# Swapping side chains on a helical minibinder for a Tudor domain

The target is the Tudor domain-containing protein Crb2, a DNA repair protein from Planctomycetia. The binder is an 83-residue helical minibinder.

Target sequence: MLRFLMLSMALLTTTSSMAADFEVGDSVLALWAPDNAFFVGTIVERSTTGYSIVFEDGDTATVAAAQVRKNDIKVDSKVMARWKDGSFYPGTVAKVVGRALYIHYDDGDKGWAPWSWIAVK

Starting binder sequence: SLTDKQQRDVILTILQELQKMEDEGMTENEERISRALEAVIESDKSPREKLREMLRVLEENMGDNPSERLRRIRRILEEALAQ

Backbone model:
Amino acid sequence: MLRFLMLSMALLTTTSSMAADFEVGDSVLALWAPDNAFFVGTIVERSTTGYSIVFEDGDTATVAAAQVRKNDIKVDSKVMARWKDGSFYPGTVAKVVGRALYIHYDDGDKGWAPWSWIAVK
Amino acid sequence: SLTDKQQRDVILTILQELQKMEDEGMTENEERISRALEAVIESDKSPREKLREMLRVLEENMGDNPSERLRRIRRILEEALAQ
Repeated sequence: MLRFLMLSMALLTTTSSMAADFEVGDSVLALWAPDNAFFVGTIVERSTTGYSIVFEDGDTATVAAAQVRKNDIKVDSKVMARWKDGSFYPGTVAKVVGRALYIHYDDGDKGWAPWSWIAVK
Repeated sequence: SLTDKQQRDVILTILQELQKMEDEGMTENEERISRALEAVIESDKSPREKLREMLRVLEENMGDNPSERLRRIRRILEEALAQ
């Protein structure tokens, strides 16, 4: 009985090794709490508890380490992408050219989006 | 003069025009020009230098009777660079 409780406690400590994960200047996916989604930004400050982020649209946030991920978006990545109407829709990255992505939306629409229009769950 | 962000927005507009051309079907000359413009966009130059080089690509390659869509791209570049 007691031995299994110790194993359960070990599984709850999944965020430990973050101190080596990201540096100032890194391009990352960070939680934007108002939308409950991850957006592309740059780390501008580290602390013992997390990171300060400047997002691609200029918004800022301070986030915990668990709320930052590697920006690994590339061709064939599944994303949520903003459309002309301002809403985000599921799609797949078809091309990346400079600071823009060509998105194939799941409903068959296609379009170029800047990085600020890209999110992931 | 335009900011870097405004110049990047111009580049996005040009990508949208090139995509329309690709979707509608391009001549061999338009394909060559489109590839050259995309190569400039991918280069490690400032946004303003990219705009200048793209205009040069068009001026050197459009020929005597360019399509309206190539002329539109040229106008977009000329207007951005005049700022």

Tudor domains are small, barrel-like folds best known for recognizing methylated lysine or arginine on other proteins. The site here lies near the end of the target chain. Strands supply K95, V97, A100, Y102, W112 and P114, and a loop supplies G98 and R99. It is a mixed surface: valine, alanine, proline and tryptophan offer nonpolar area, tyrosine adds an aromatic ring with a hydroxyl, and lysine and arginine bring positive charge.

Both the structures and the outcomes below were computed, and no experiment has yet tested whether any of these designs binds. The model did not settle on a trustworthy placement for the starting binder, so its contacts cannot be read with confidence. Each candidate was compared with the baseline, meaning the best design so far, and replaced it only if it was predicted to be better.

## 1. L12I with E42Q

This candidate changed two binder residues: L12 on helix 1 became isoleucine, and E42 on helix 2 became glutamine. It came out behind in the prediction, and the baseline kept L12 and E42. L12I trades one greasy side chain for another of similar size but different shape, while E42Q removes a negative charge and stays polar. Neither the old nor the new complex had a dependable pose, so the contacts do not explain the result, and the two swaps cannot be separated.

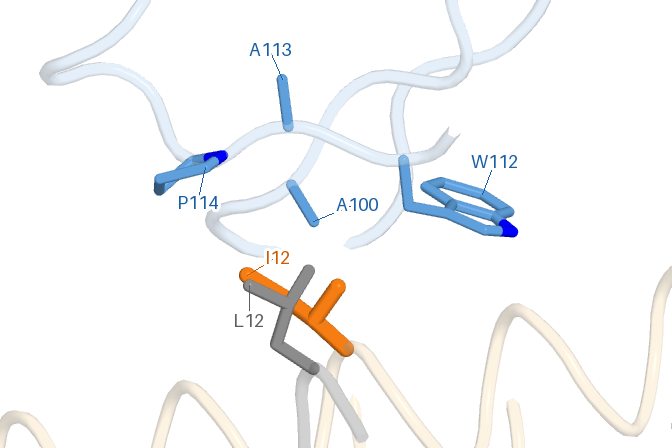
Binder swap L12I near target residues A100, W112, A113 and P114, with the old side chain in gray, the new one in orange and the target's residues in blue. Here and below, any dashes link polar atoms that lie close in one sampled model; the discussion ignores those that don't recur across predictions.

## 2. R8Q

On helix 1 of the binder, R8 became glutamine, replacing a long, positively charged side chain with a shorter, neutral, polar one. The predicted outcome was about level with the baseline, so R8 stayed. There was still no reliable pose to show what either side chain did at the interface. Removing the positive charge was, by itself, not enough to shift the prediction.

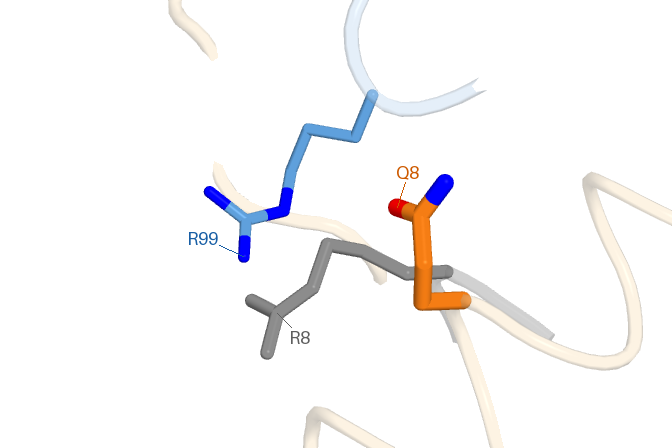
Binder swap R8Q near target residue R99.

## 3. Q19M

Q19, also on helix 1 of the binder, became methionine. The modeled interface deteriorated, and the glutamine was kept. The two side chains are similar in length, but methionine gives up the amide group and with it most of the capacity for hydrogen bonding. That loss may matter, though no trusted contacts were available before or after the swap to confirm it.

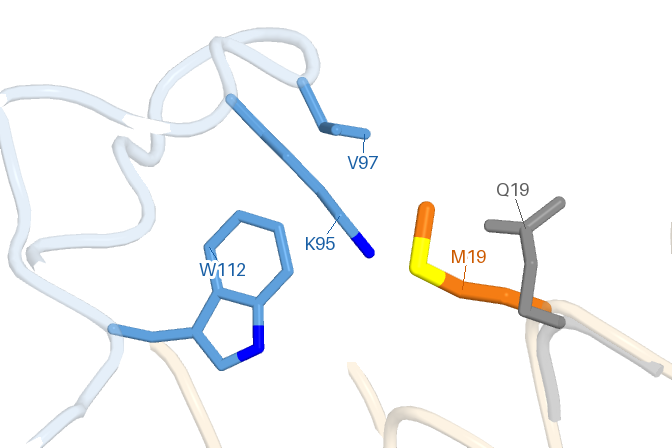
Binder swap Q19M near target residues K95, V97 and W112, with the old binder laid onto the new pose.

## 4. L12E

Binder position 12 on helix 1 was changed again, this time from leucine to glutamate. The candidate was predicted to be worse than the baseline, so L12 remained. The swap put a negative charge where there had been a greasy side chain, which would be a poor match for nonpolar surroundings. With no dependable contacts on either side of the comparison, that is only a plausible reading.

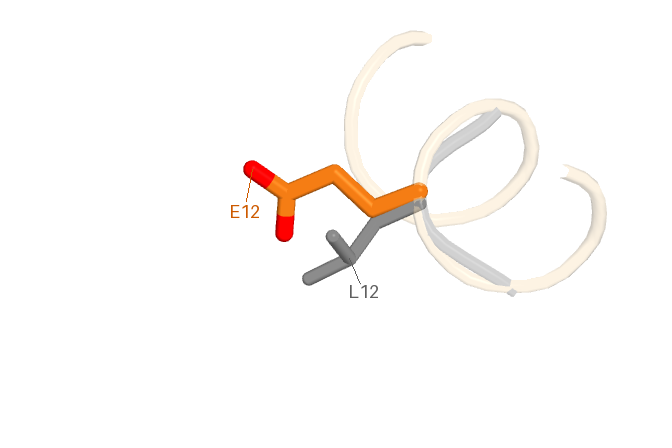
Binder swap L12E, with the old binder laid onto the new pose and no target residue close enough to be drawn.

## 5. E22D

E22, toward the end of the binder's helix 1, became aspartate. In the prediction this candidate fell behind, and E22 was retained. Both side chains are negatively charged, but aspartate is shorter, so reduced reach is a possible reason. The uncertain poses could not show whether either one met a partner on the target.

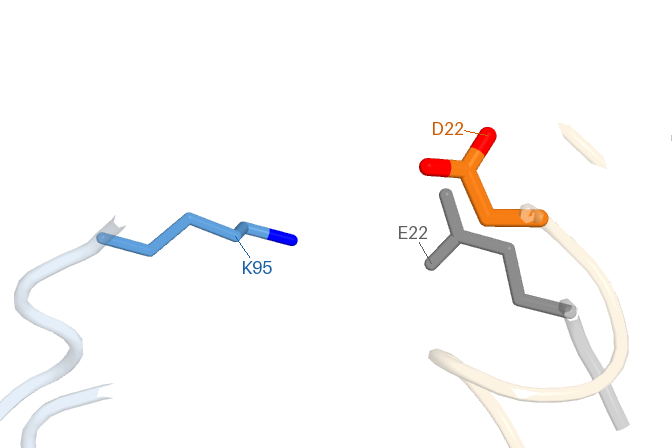
Binder swap E22D near target residue K95.

## 6. R8F

Binder position 8 on helix 1 was changed once more, from arginine to phenylalanine. The modeled interface improved by a large margin, and F8 was carried into the baseline. The complex now had a confident pose, in which F8 lay against the target's R99 and P114; the old arginine had no contact that could be trusted. A large aromatic ring probably suits the nonpolar surface of proline and the carbon-rich part of the arginine side chain. The earlier glutamine, neutral but neither greasy nor aromatic, had brought no such gain.

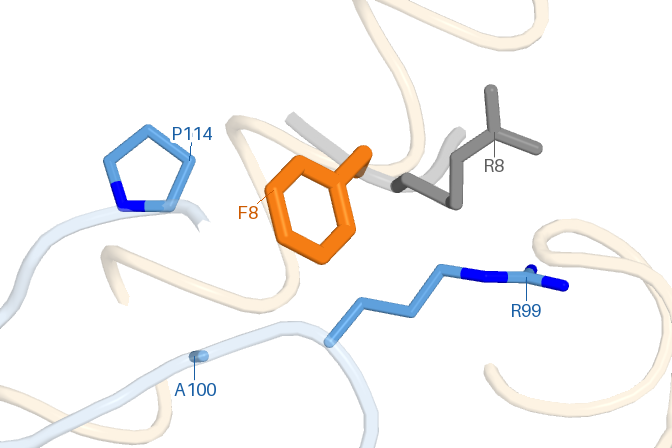
Binder swap R8F near target residues R99, A100 and P114.

## 7. Q19L

With the new baseline in place, binder residue Q19 became leucine. The prediction was far worse, and Q19 stayed. In the baseline, this glutamine formed a hydrogen bond with the target's K95 and rested against Y102. With leucine, the confident pose disappeared. Leucine's side chain cannot form hydrogen bonds, which likely accounts for at least part of the drop and agrees with the earlier methionine result.

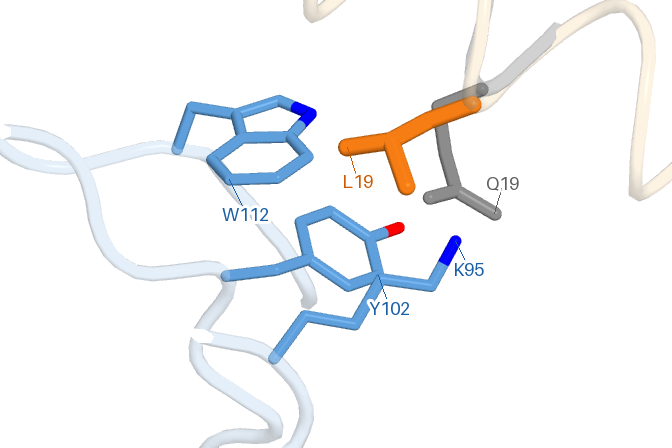
Binder swap Q19L near target residues K95, Y102 and W112, with the variant laid onto the earlier design's pose.

## 8. Q16R

Q16, on helix 1 of the binder, became arginine. This candidate came out behind, leaving Q16 in the baseline. The glutamine had made only slight contact with the target's W112, whereas the arginine side chain gained a hydrogen bond to that residue's backbone. Nearby, binder residue L15 no longer lay against the target's V97. One possible reason for the poorer prediction is the added positive charge, since the site already contains K95 and R99.

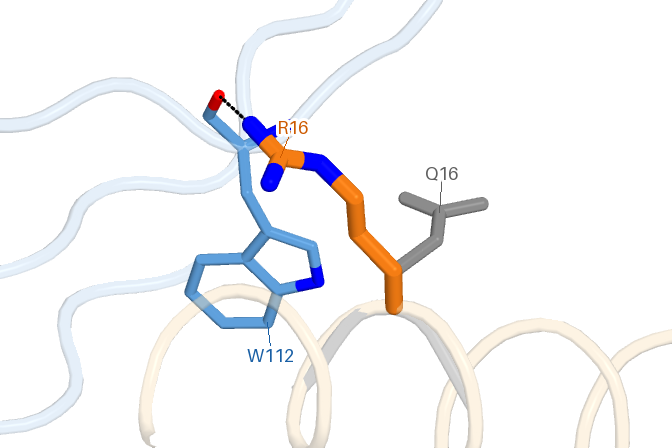
Binder swap Q16R near target residue W112.

## 9. L15F

The binder's L15, on helix 1, was replaced by phenylalanine. The modeled interface deteriorated sharply, and L15 was kept. In the baseline, leucine's side chain sat against the target's V97 and W112, while its backbone formed a hydrogen bond with W112. The candidate had no confident pose in which to find those contacts. Both side chains are greasy, so the likelier problem is size: phenylalanine may be too bulky for this spot.

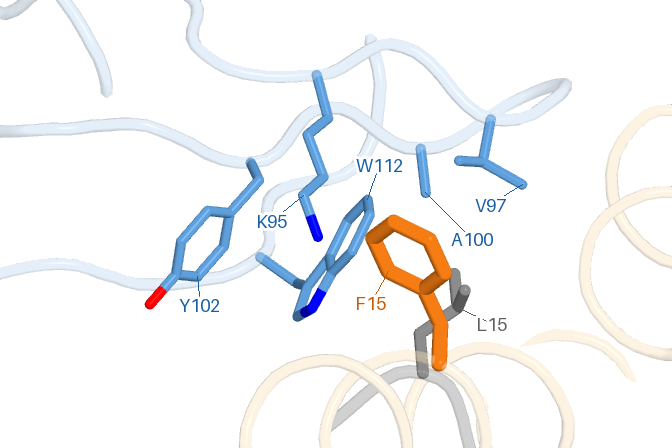
Binder swap L15F near target residues K95, V97, A100, Y102 and W112, with the variant laid onto the earlier design's pose.

## 10. E38F

On helix 2 of the binder, E38 became phenylalanine. It was predicted to be worse than the baseline, so the glutamate remained. E38 had lain against the target's V97; F38 kept that contact and added W112. Meanwhile, binder residue L15 lost its own contact with V97. The contacts therefore point both ways, and they do not explain why the candidate fell behind.

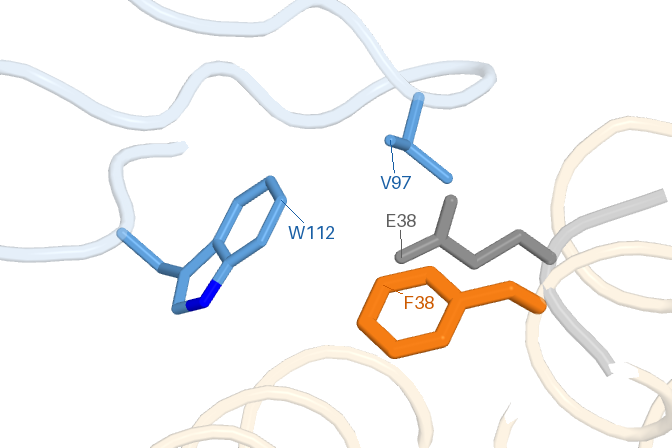
Binder swap E38F near target residues V97 and W112.

## 11. Q16K

Binder residue Q16 was changed to lysine. The candidate came out far behind in the prediction, and Q16 stayed in place. Its light contact with the target's W112 was replaced by no dependable contact at all, because the confident pose was lost. As with arginine at this position, an extra positive charge near K95 and R99 is a plausible cause.

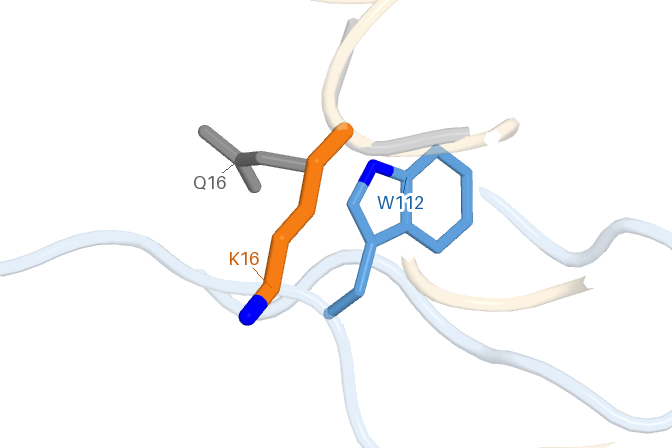
Binder swap Q16K near target residue W112.

## 12. E42A

E42, on helix 2 of the binder, became alanine. The modeled interface improved, and A42 joined F8 in the baseline. The glutamate had rested against the target's V97, while the much smaller alanine only grazed V97 and G98. Less contact came with a better prediction, perhaps because a charged group no longer sat beside a greasy valine. Glutamine, tried here earlier alongside L12I, would have left a polar group in the same place.

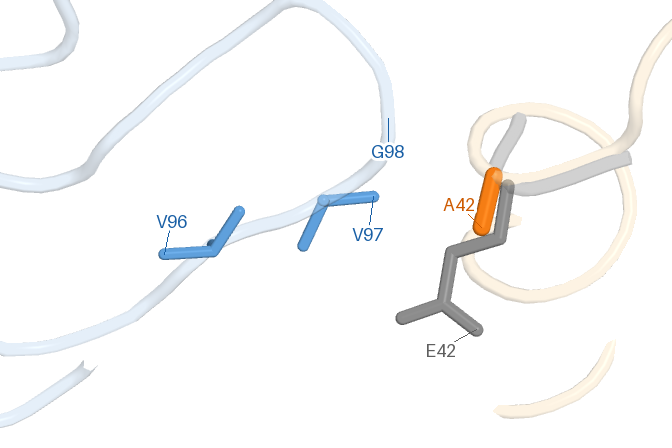
Binder swap E42A near target residues V96, V97 and G98.

## 13. L15I with E38L

Two binder residues changed together: L15 on helix 1 became isoleucine, and E38 on helix 2 became leucine. The prediction dropped far below the baseline, and both original residues were retained. L15 had contributed a backbone hydrogen bond to the target's W112 and side-chain contact with the same residue, while E38 had lain against V97. Neither position had a trusted contact afterward. Isoleucine's different shape may fit poorly at position 15, but the pairing leaves the share of each swap unknown.

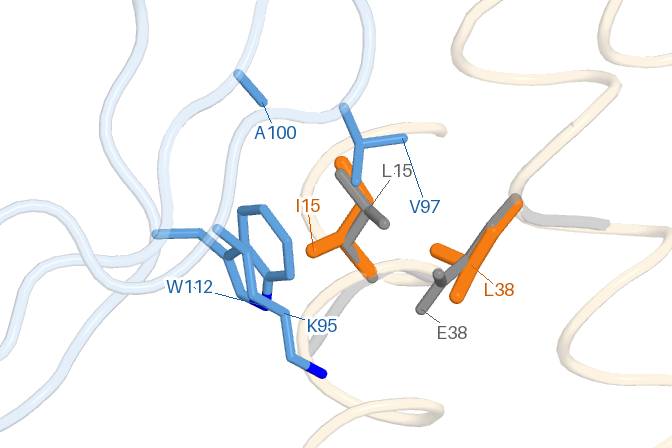
Binder swaps L15I and E38L near target residues K95, V97, A100 and W112, with the variant laid onto the earlier design's pose.

## 14. Q19N with E38M

This candidate changed binder residue Q19 on helix 1 to asparagine and E38 on helix 2 to methionine. It was predicted to be far worse, and neither swap was carried forward. The baseline's Q19 had its hydrogen bond to the target's K95 and its contact with Y102, and E38 lay against V97; the confident pose holding all of these was gone. Asparagine keeps the amide but is shorter, so it may not reach as well. The effect of methionine cannot be separated from that.

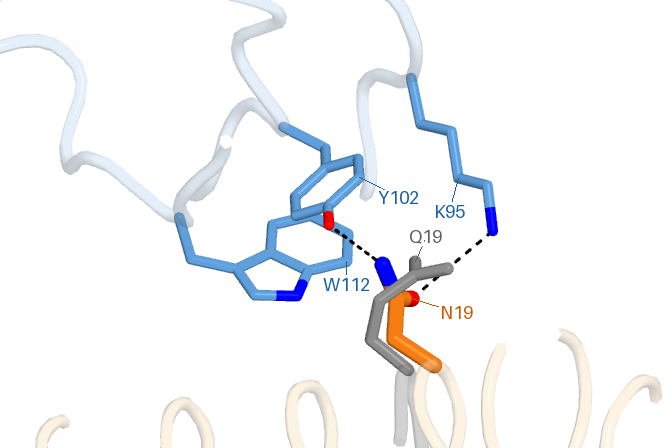
Binder swap Q19N near target residues K95, Y102 and W112.

## 15. Q16D with E38Y

Here binder residue Q16 on helix 1 became aspartate, and E38 on helix 2 became tyrosine. The pair came out ahead in the prediction, and both D16 and Y38 entered the baseline. D16 touched the target's W112 only lightly, just as Q16 had. Y38 kept the contact with V97 and added W112, where its aromatic ring is a reasonable match. Phenylalanine had made the same contacts at position 38 without a predicted gain, so the ring alone may not be the whole story, and D16 may have contributed.

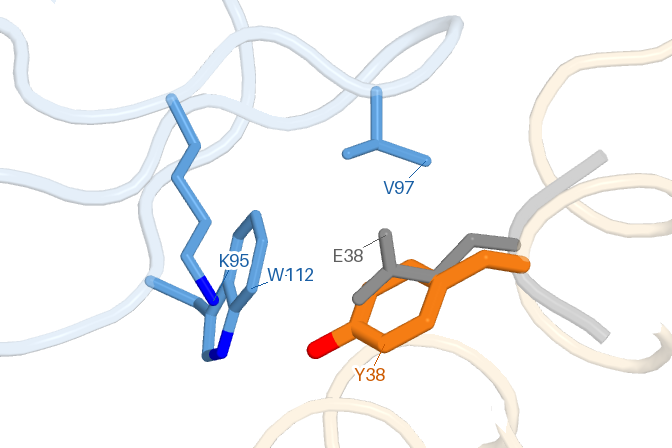
Binder swap E38Y near target residues K95, V97 and W112.

## 16. L12A with Y38E

Binder residue L12 on helix 1 became alanine, and Y38 on helix 2 went back to glutamate. The modeled interface deteriorated, so the baseline kept L12 and Y38. L12 had touched the target's A100, W112 and P114 lightly, but A12 reached only W112. E38 held on to V97 and lost W112. Elsewhere on the binder, F8 gave up R99 for A100 and A113, and L15 gained V97. The smaller greasy side chain and the missing aromatic ring are both plausible causes, and this candidate cannot tell them apart.

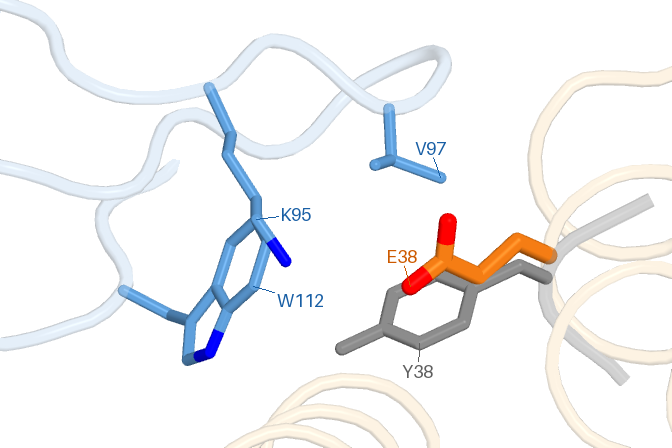
Binder swap Y38E near target residues K95, V97 and W112.

## The best design

The best design overall was the baseline that combined R8F, E42A, Q16D and E38Y. It was predicted to be far better than the starting binder, with a confident pose.

Best binder sequence: SLTDKQQFDVILTILDELQKMEDEGMTENEERISRALYAVIASDKSPREKLREMLRVLEENMGDNPSERLRRIRRILEEALAQ

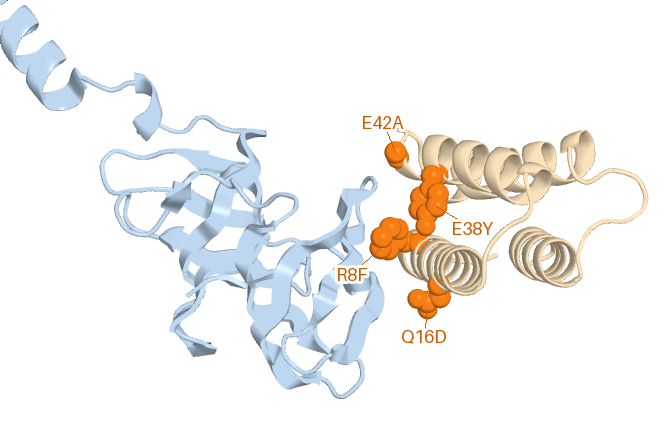
The whole final complex, with the target in pale blue, the binder in pale orange and the side chains that differ from the start as orange spheres.

## What this target wants from a binder

The predictions favor a greasy, partly aromatic face on the binder, with a few well-placed polar groups.

At binder position 8, they favor phenylalanine against the target's R99 and P114. This was the clearest gain, and neutral glutamine did not match it. Position 15 calls for leucine, which meets W112 through both its side chain and its backbone; phenylalanine was far worse on its own, and isoleucine failed in a pair. Leucine also looks best at position 12, although only the loss with glutamate was seen in isolation. I41, never changed, lies against V97 in the best design.

K95 appears to want polar or acidic partners. Q19 forms a hydrogen bond with it while resting against Y102, and greasy replacements at position 19 did worse. E22 forms a salt bridge with K95 in the best design, and shortening it to aspartate was predicted to hurt, though that was tested before there was a confident pose.

Position 38 seems to suit tyrosine, which spans V97 and W112, but its gain arrived together with D16 and phenylalanine alone did not help. At position 42, small alanine is favored over glutamate beside V97.

The main things to avoid are positive charge at position 16, loss of the amide at position 19, and a change in the size or shape of the leucine at position 15. More contact is not a reliable guide by itself: E42A touched less of the target and was predicted to be better, while E38F touched more and was predicted to be worse.